The target is a DUF4878 domain-containing protein.

Target sequence: MIKKFTCFLAVTLALFACNNAAKKEPVTDTDVATAFIRAVLDNDFKTAKKYLLNDETNQQYFESNQRQYESKDAAELSKYKSSDIIINSLEPLNDTTIINYSNSYKKDIKTKLRLVRSNGQWLIDLKYTFAENQ

Starting nanobody sequence: QVQLVESGGGSAQPGGSLRLSCAVSGSTFRILLMGWFRQAPGKQRELVARILTSNGKTNYADSVKGRFTISRDNGWNTVYLQSNSLKPEDSAVYYCNVLVKEPGKYSFYDYWGQGTQVTVSS

Predicted structure:
């Protein structure tokens, strides 16, 4: 029952917001987490930034991570882009979730990523990943 | 396409129990997570319990830890929620949810059941 909003991409019409854009089902913590991780693996930091909890520390971690990622050569980037996301565990606690994930290119590197719910929206909080709380 | 059918909802007294079931059928999609969410009137849909198909690890919302148990059959065709020591605040529509990955694609998709009402009252 997942609704696709593909009409948003092709549409320069007066109906920019598709009439069924009022989604019946909510966007979950795992939806945000996997969308963010996929965007990073695809070297698409413009898309990834949309999921970020907006504070100065998160912006600094995000930009540092982006620079490190973009410094990789094309062959290395291609391996990340073709990798799958592996969910190792999920730890929900009230309005936060910690996802432990790997990518299939570097399966042994397990990364913890915190999601926080803010005003009914799930957002990525990188402070957990990079502040030695992995 | 993946089809989800919930059953087992209904009314219970405080301290009672209900067992919810969700039958999963359809496509050859790989199911990564199975779980239960709930939505009370005027509230956002919240996680209740989740189970990871790759290793069987479970997660619970704090509000249900120790009272609710998620489980499944051996073939991952049915996911259950054993809901014990029910409280009035457990009253909600309960939704079955799966997270799937299509073969040969990198995107993940949620599928949801239509929901089953649980009502806990005196």
């Amino acid at each position: 029952m997942i609704k696709k909003f593909t009409c948003f991409l092709a549409v320069t019409l007066a109906l920019f917001a598709c009439n069924n854009a009022a989604k019946k089902e909510p966007v979950t913590d795992t939806d945000v987490a996997t969308a963010f991780i996929r965007a990073v693996l695809d070297n698409d930091f413009k898309t990834a930034k949309k999921y970020l909890l907006n504070d100065e520390t998160n912006q600094q971690y995000f930009e540092s991570n982006q620079r490190q990622y973009e410094s990789k050569d094309a062959a290395e980037l291609s391996k990340y882009k073709s990798s799958d996301i592996i969910i190792n565990s999920l730890e929900p606690l009230n309005d936060t979730t910690i996802i432990n994930y790997s990518n299939s290119y570097k399966k042994d590197i397990k990364t913890k990523l915190r999601l926080v719910r803010s005003n009914g929206q799930w957002l990525i909080d990188l402070k957990y990943t990079f502040a030695e709380n992995q | 396409q993946v089809q989800l059918v919930e059953s087992g909802g209904g009314s219970a007294q405080p301290g009672g129990s209900l067992r919810l079931s969700c039958a999963v059928s359809g496509s050859t999609f790989r199911i990564l997570l199975m779980g239960w969410f709930r939505q009370a009137p005027g509230k956002q849909r919240e996680l209740v319990a989740r189970i990871l198909t790759s290793n069987g690890k479970t997660n619970y919302a704090d509000s249900v830890k120790g009272r609710f148990t998620i489980s499944r059959d051996n073939g991952w065709n049915t996911v259950y929620l054993q809901s014990n020591s029910l409280k009035p605040e457990d009253s909600a529509v309960y939704y079955c949810n799966v997270l799937v990955k299509e073969p040969g694609k990198y995107s993940f998709y949620d599928y949801w059941g239509q929901g089953t009402q649980v009502t806990v009252s005196s």

Nothing here rests on measurement; every structure and every effect on binding is a prediction.

## Round 1: Leu52→His

The first change, Leu52→His in the nanobody's CDR2 (numbering runs sequentially along each chain), sent computed binding sharply down. The leucine had rested against Ile87 and Asn88 on a strand of the target, whereas the histidine variant could not be placed reliably. A polar ring was probably a poor substitute for an aliphatic side chain beside Ile87. The starting design remained the parent sequence.

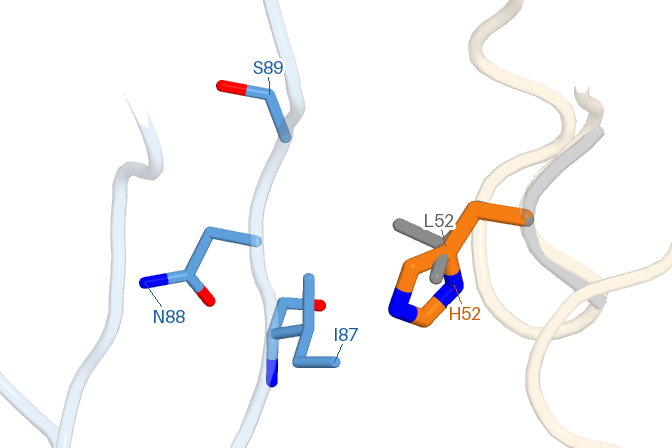
Leu52→His laid onto the parent's pose, with the old side chain gray, the new one orange, and target residues Ile87, Asn88 and Ser89 blue. Here and below, any dashes link polar atoms that lie close in one sampled model; the text counts only contacts that most of the models share.

## Round 2: Leu52→Trp

With Leu52→Trp, the nanobody underperformed the parent sequence in silico. Tryptophan still touched target Ile87 and exchanged Asn88 for Ser89 and Leu90, but the binder shifted. Its Gln44 lost a hydrogen bond to target Arg117, its Asn55 lost one to the Asn88 backbone, and its Tyr106 left Ser82. Making room for the large ring apparently cost contacts across the interface, and leucine was kept.

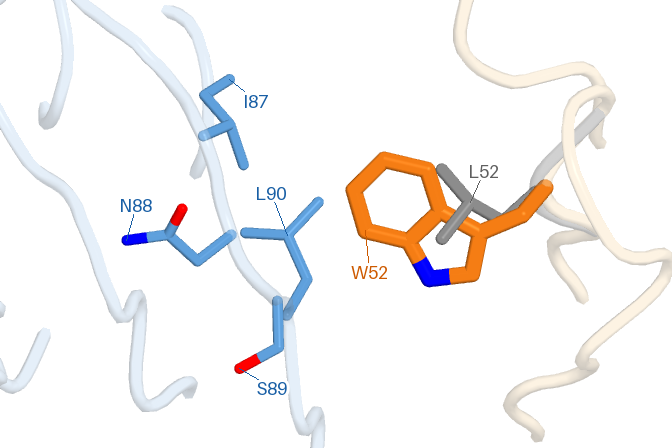
Leu52→Trp beside target Ile87, Asn88, Ser89 and Leu90, with the parent laid onto the new pose.

## Round 3: Ser54→Gly

Computed binding went down with Ser54→Gly, also in CDR2, and the change was dropped. Serine had only grazed target Ile87, and glycine made no lasting contact. So small a difference hardly explains the result, although glycine may have made the loop more flexible and thus costlier to fix in place.

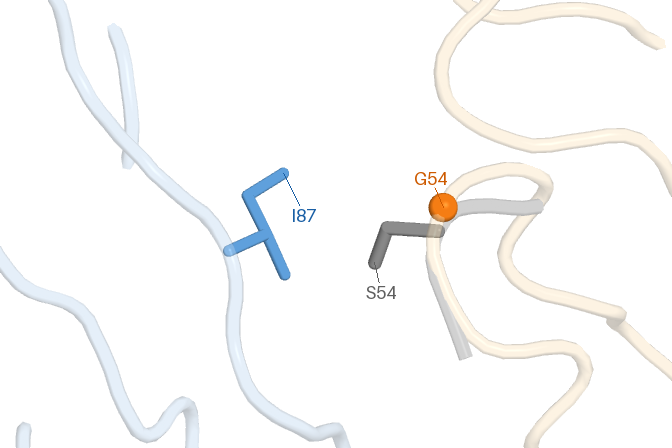
Ser54→Gly near Ile87 of the target.

## Round 4: Asp110→Val

In CDR3, Asp110→Val underperformed the parent sequence by a wide margin in silico. The aspartate had sat close to target Asp31, a pairing of like charges. Valine removed that charge, yet no dependable complex emerged. A hydrophobic group that cannot form hydrogen bonds may have been an even poorer neighbour for the target's carboxylate. Aspartate stayed.

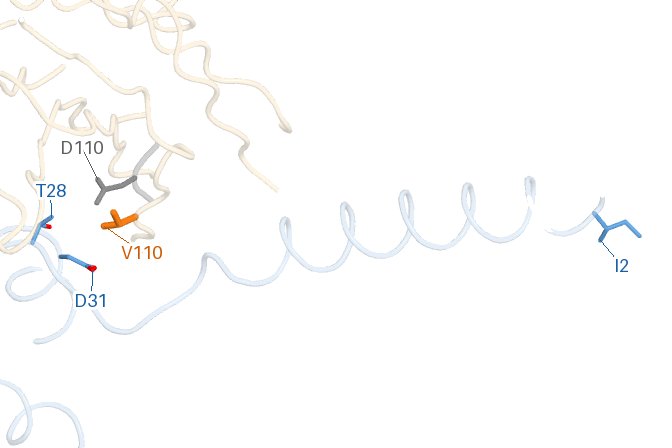
Asp110→Val with target residues Ile2, Thr28 and Asp31.

## Round 5: Asn59→Ile

The CDR2 change Asn59→Ile brought a steep fall in computed binding and was discarded. Asparagine had hydrogen-bonded to the backbone of target Leu90 while lying against Leu90 and Pro92. With isoleucine, the binding geometry became uncertain. An exposed strand backbone offers polar groups, which a hydrocarbon side chain would presumably cover without satisfying.

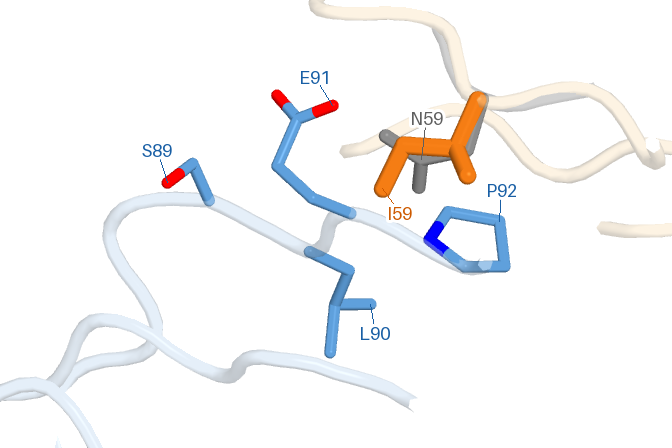
Asn59→Ile overlaid on the parent's pose, alongside target Ser89, Leu90, Glu91 and Pro92.

## Round 6: Asn59→Met

Asn59→Met greatly underperformed the parent sequence in silico, leaving no convincing pose. Methionine is unbranched and more adaptable than isoleucine, but it is no replacement for the amide that bonded to the backbone of target Leu90. Together, the two variants suggested that polarity mattered here more than added hydrophobic surface. Asparagine was retained.

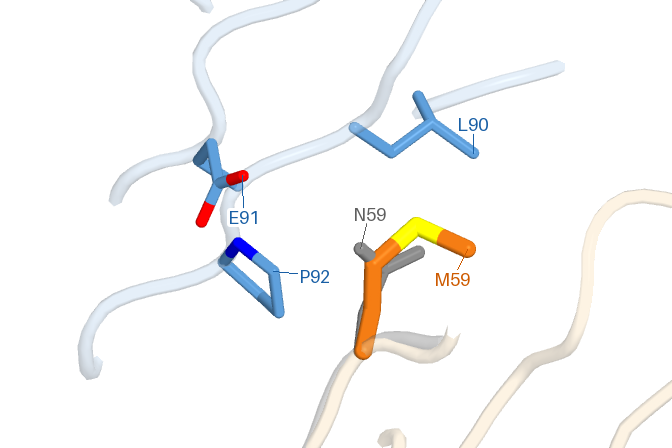
Asn59→Met placed on the parent's pose next to target Leu90, Glu91 and Pro92.

## Round 7: Asp110→Tyr

After Asp110→Tyr, computed binding dropped far below that of the parent sequence, which stood unchanged. The charge beside target Asp31 was again removed, and again the binder found no reliable position. Tyrosine does carry a hydroxyl, but at the end of a large ring that may not have fitted the space.

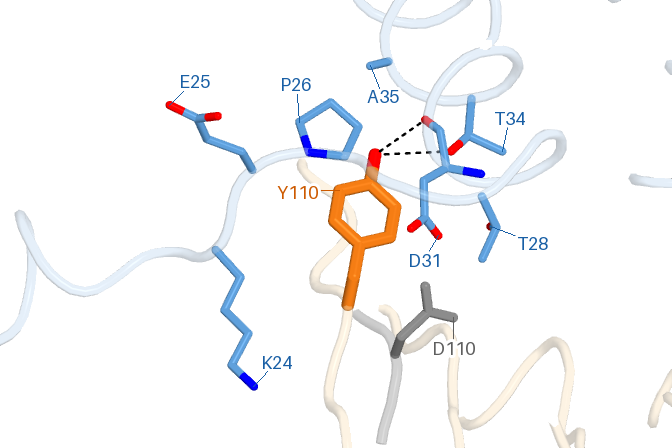
Asp110→Tyr among target residues including Glu25, Pro26, Thr28, Asp31 and Thr34.

## Round 8: Tyr106→Asp

A variant carrying Tyr106→Asp in CDR3 underperformed badly in silico and was set aside. Tyrosine had leaned on Arg38 and Ser82, both in helices of the target. Aspartate might in principle have paired with the arginine, but no trustworthy complex was predicted. One possible cause was the new negative charge in the vicinity of target Asp84.

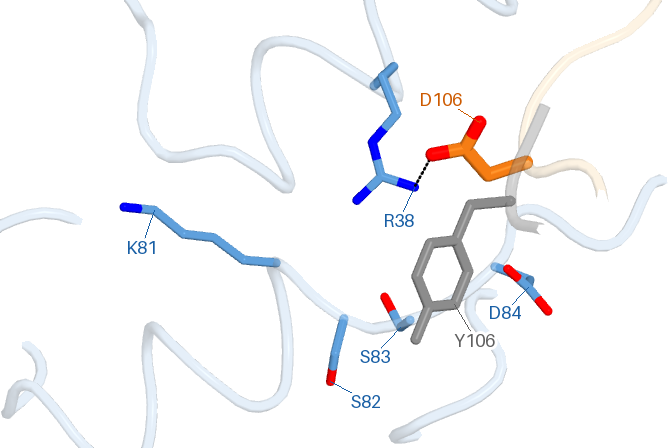
Tyr106→Asp with target Arg38 and the stretch from Lys81 to Asp84.

## Round 9: Leu52→Phe

Leu52→Phe drove computed binding steeply down. Although phenylalanine preserved the hydrophobic character of the leucine that met target Ile87 and Asn88, the variant had no well-defined pose. As with histidine and tryptophan, a flat ring seemed to suit this patch less well than a branched aliphatic chain, and the parent sequence was kept.

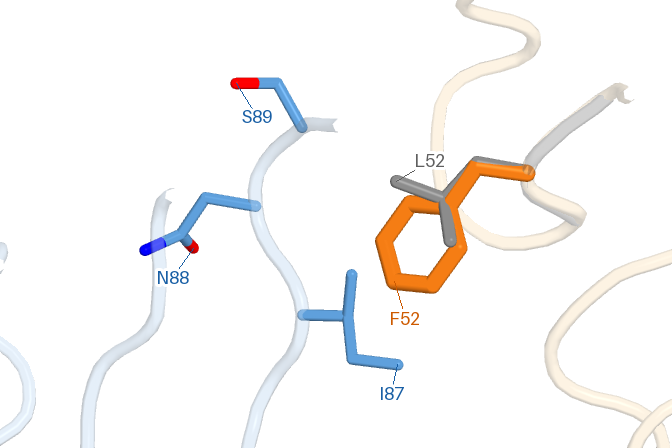
Leu52→Phe superimposed on the parent's pose, facing target Ile87, Asn88 and Ser89.

## Round 10: Lys101→Asn

The parent sequence far outperformed the CDR3 variant Lys101→Asn in silico. Lysine had lain against target Asp84 and formed a salt bridge with it. Asparagine is shorter and neutral, and the complex could no longer be modelled with confidence. The charge pair was probably an important anchor, and lysine remained.

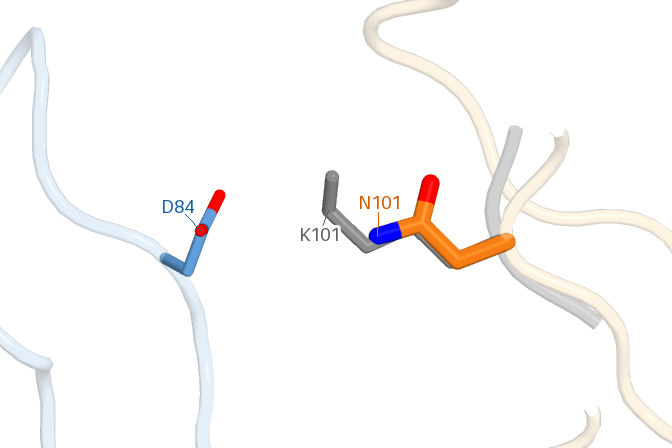
Lys101→Asn laid onto the parent's pose opposite target Asp84.

## Round 11: Arg50→Asn

Computed binding fell heavily with Arg50→Asn in CDR2, so the change went no further. Arginine had done two jobs, forming a salt bridge with target Asp29 and packing against target Leu90. The asparagine variant lacked a credible pose, plausibly because a short amide offered neither the charge nor the reach.

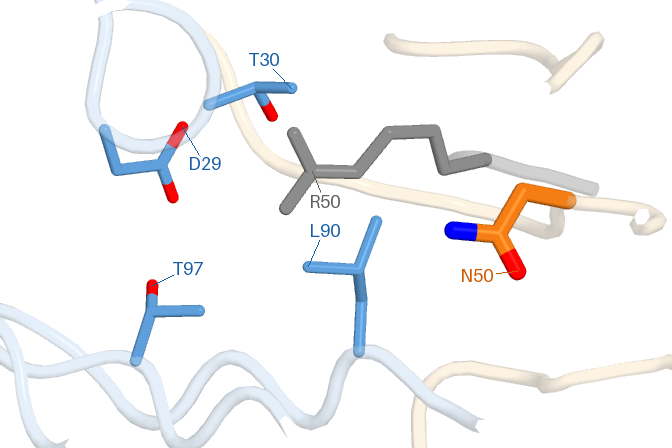
Arg50→Asn with target residues Asp29, Thr30, Leu90 and Thr97.

## Round 12: Tyr106→Trp

Tyr106→Trp underperformed the parent sequence severely in silico and was not adopted. The side chain remained aromatic, but tyrosine's contacts with target Arg38 and Ser82 gave way to an uncertain arrangement. Aromatic character alone was evidently not enough, and the wider indole may have been hard to accommodate.

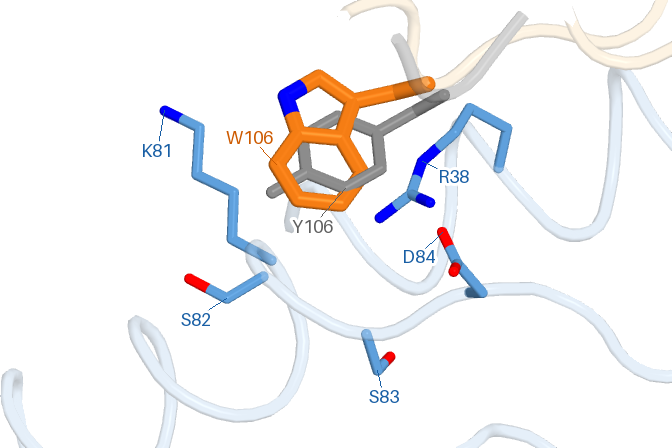
Tyr106→Trp beside target Arg38, Lys81, Ser82, Ser83 and Asp84.

## Round 13: Arg50→Ser

A large drop in computed binding followed Arg50→Ser, and no secure placement was found for the binder. Serine, smaller still than asparagine, was unlikely to span the distance to target Asp29 or cover Leu90. Both replacements pointed to a need for length and positive charge, though they did not separate the two. Arginine stayed in the parent sequence.

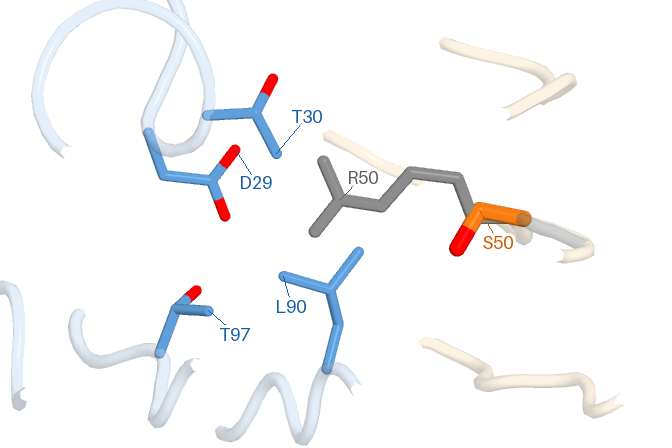
Arg50→Ser overlaid on the parent's pose near target Asp29, Thr30, Leu90 and Thr97.

## Round 14: Leu52→Thr

With Leu52→Thr, computed binding went far down and the pose became unreliable. Threonine is shorter and more polar than leucine, so it probably could not reproduce the packing against target Ile87 and Asn88. A smaller residue had now fared poorly alongside three rings, implying a close match to leucine's size and shape. Leucine was carried on.

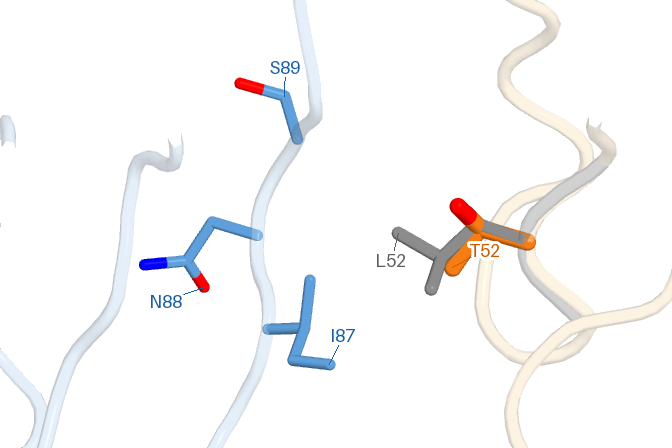
Leu52→Thr set on the parent's pose with target Ile87, Asn88 and Ser89.

## Round 15: Tyr111→Arg

Tyr111→Arg in CDR3 left computed binding essentially level. Neither residue touched the target consistently, which probably explains why so different a side chain was tolerated. The neighbouring binder residue Asp110 gained a hydrogen bond to target Thr28, without evident benefit, and the parent sequence kept its tyrosine.

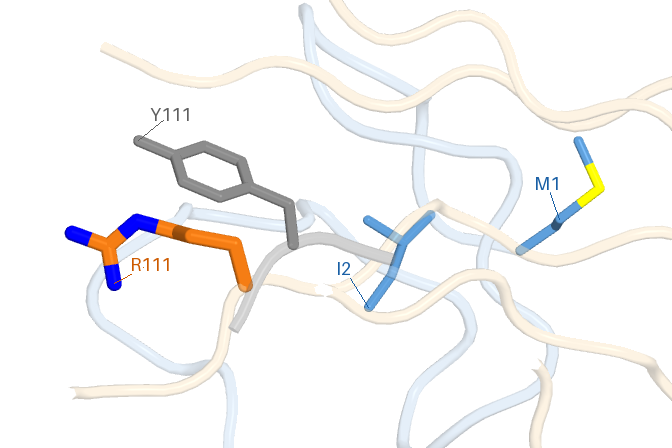
Tyr111→Arg with Met1 and Ile2 of the target.

## Round 16: Lys57→Gln

In CDR2, Lys57→Gln sent computed binding sharply up. Lysine had merely brushed target Asn88 and Ser89. Glutamine settled against Ser89 and formed hydrogen bonds with Glu91 and the backbone of Leu90, while binder Asp110 came into closer contact with target Asp31.

An amide can both donate and accept hydrogen bonds, whereas lysine's ammonium group can only donate. That versatility likely suited the target strand, whose backbone was already engaged by the binder's Asn55 and Asn59. The variant became the new parent sequence.

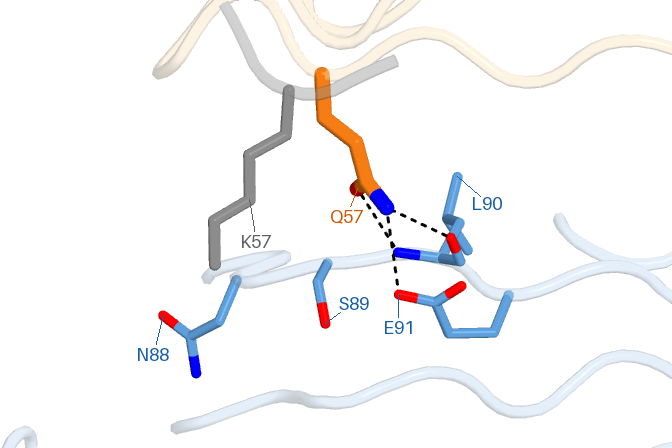
Lys57→Gln along target residues Asn88, Ser89, Leu90 and Glu91.

## Round 17: Tyr106→Ser

Made in the parent sequence carrying Gln57, Tyr106→Ser performed about equally in silico. In that parent, tyrosine had contacted target Arg38, Ser82, Ser83 and Asp84 and hydrogen-bonded to the Ser82 backbone. Serine only skimmed Arg38, but binder Arg30 gained a salt bridge to target Asp84, which may have compensated.

The ring was therefore dispensable in this setting. A small neutral residue may have been less disruptive than aspartate or tryptophan, or Gln57 may have made the interface more forgiving. The change was not carried forward.

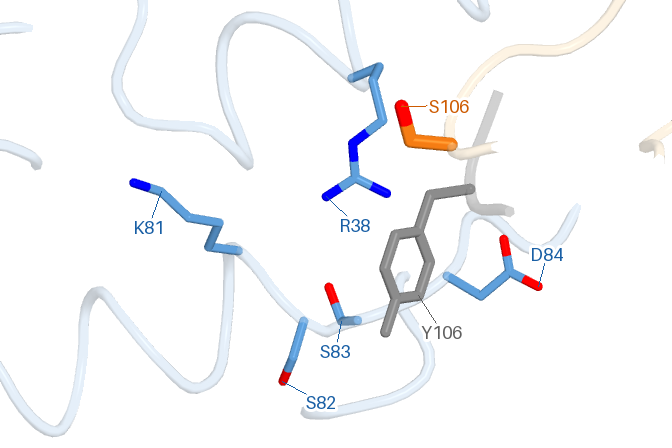
Tyr106→Ser near target Arg38 and residues Lys81 through Asp84.

## Round 18: Asp110→Ser

Asp110→Ser strongly outperformed the parent sequence in silico and was kept. Aspartate had hydrogen-bonded to target Thr28 but pressed against the like-charged Asp31. Serine formed a hydrogen bond with Asp31 itself, turning a likely repulsion into an attraction.

Valine and tyrosine had also removed the charge, so serine's advantage probably lay in being small and polar as well. Those two changes were made before Gln57 was present, however, which limits the comparison.

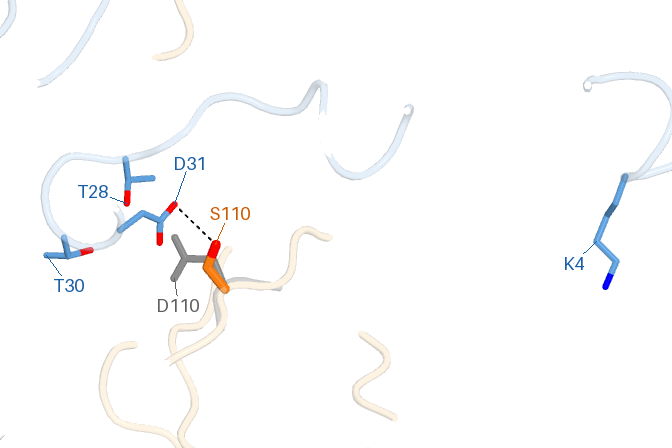
Asp110→Ser with target residues Lys4, Thr28, Thr30 and Asp31.

## The resulting design

The best design overall carried Lys57→Gln/Asp110→Ser. It far outperformed the starting nanobody in silico, and its interface was predicted with confidence.

Final sequence: QVQLVESGGGSAQPGGSLRLSCAVSGSTFRILLMGWFRQAPGKQRELVARILTSNGQTNYADSVKGRFTISRDNGWNTVYLQSNSLKPEDSAVYYCNVLVKEPGKYSFYSYWGQGTQVTVSS

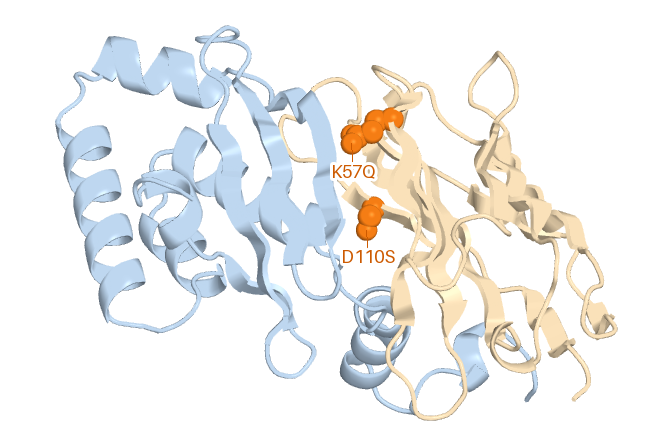
The whole final complex, with the target pale blue, the binder pale orange, and the changed side chains Gln57 and Ser110 as orange spheres.

Along the target strand from Ile87 to Pro92, the predictions favored amide side chains in CDR2. Binder Gln57 and Asn59 bonded to the backbone of target Leu90, and Asn55, which was never varied, to that of Asn88. Hydrophobic replacements at binder position 59 were disfavored. At position 52, against target Ile87, leucine was preferred to threonine and to every ring tried.

At the target's acidic residues, the predictions favored long, positively charged partners for Asp29 and Asp84, supplied by binder Arg50 and Lys101, and disfavored short neutral substitutes. Target Asp31 was best met by a small, uncharged hydrogen-bond donor, Ser110, in preference to an acidic, hydrophobic or bulky side chain.

Binder position 111 tolerated arginine, and position 106 accepted serine once Gln57 was present, though aspartate and tryptophan there had fared poorly. The binder's Leu33, Phe37, Gln44, Arg45, Leu47, Phe108 and Trp112 completed the modelled interface, but their preferences went untested. Overall, the predictions favored a binder that kept its salt bridges, offered amides to the exposed strand, and avoided both extra bulk and negative charge beside the target's aspartates.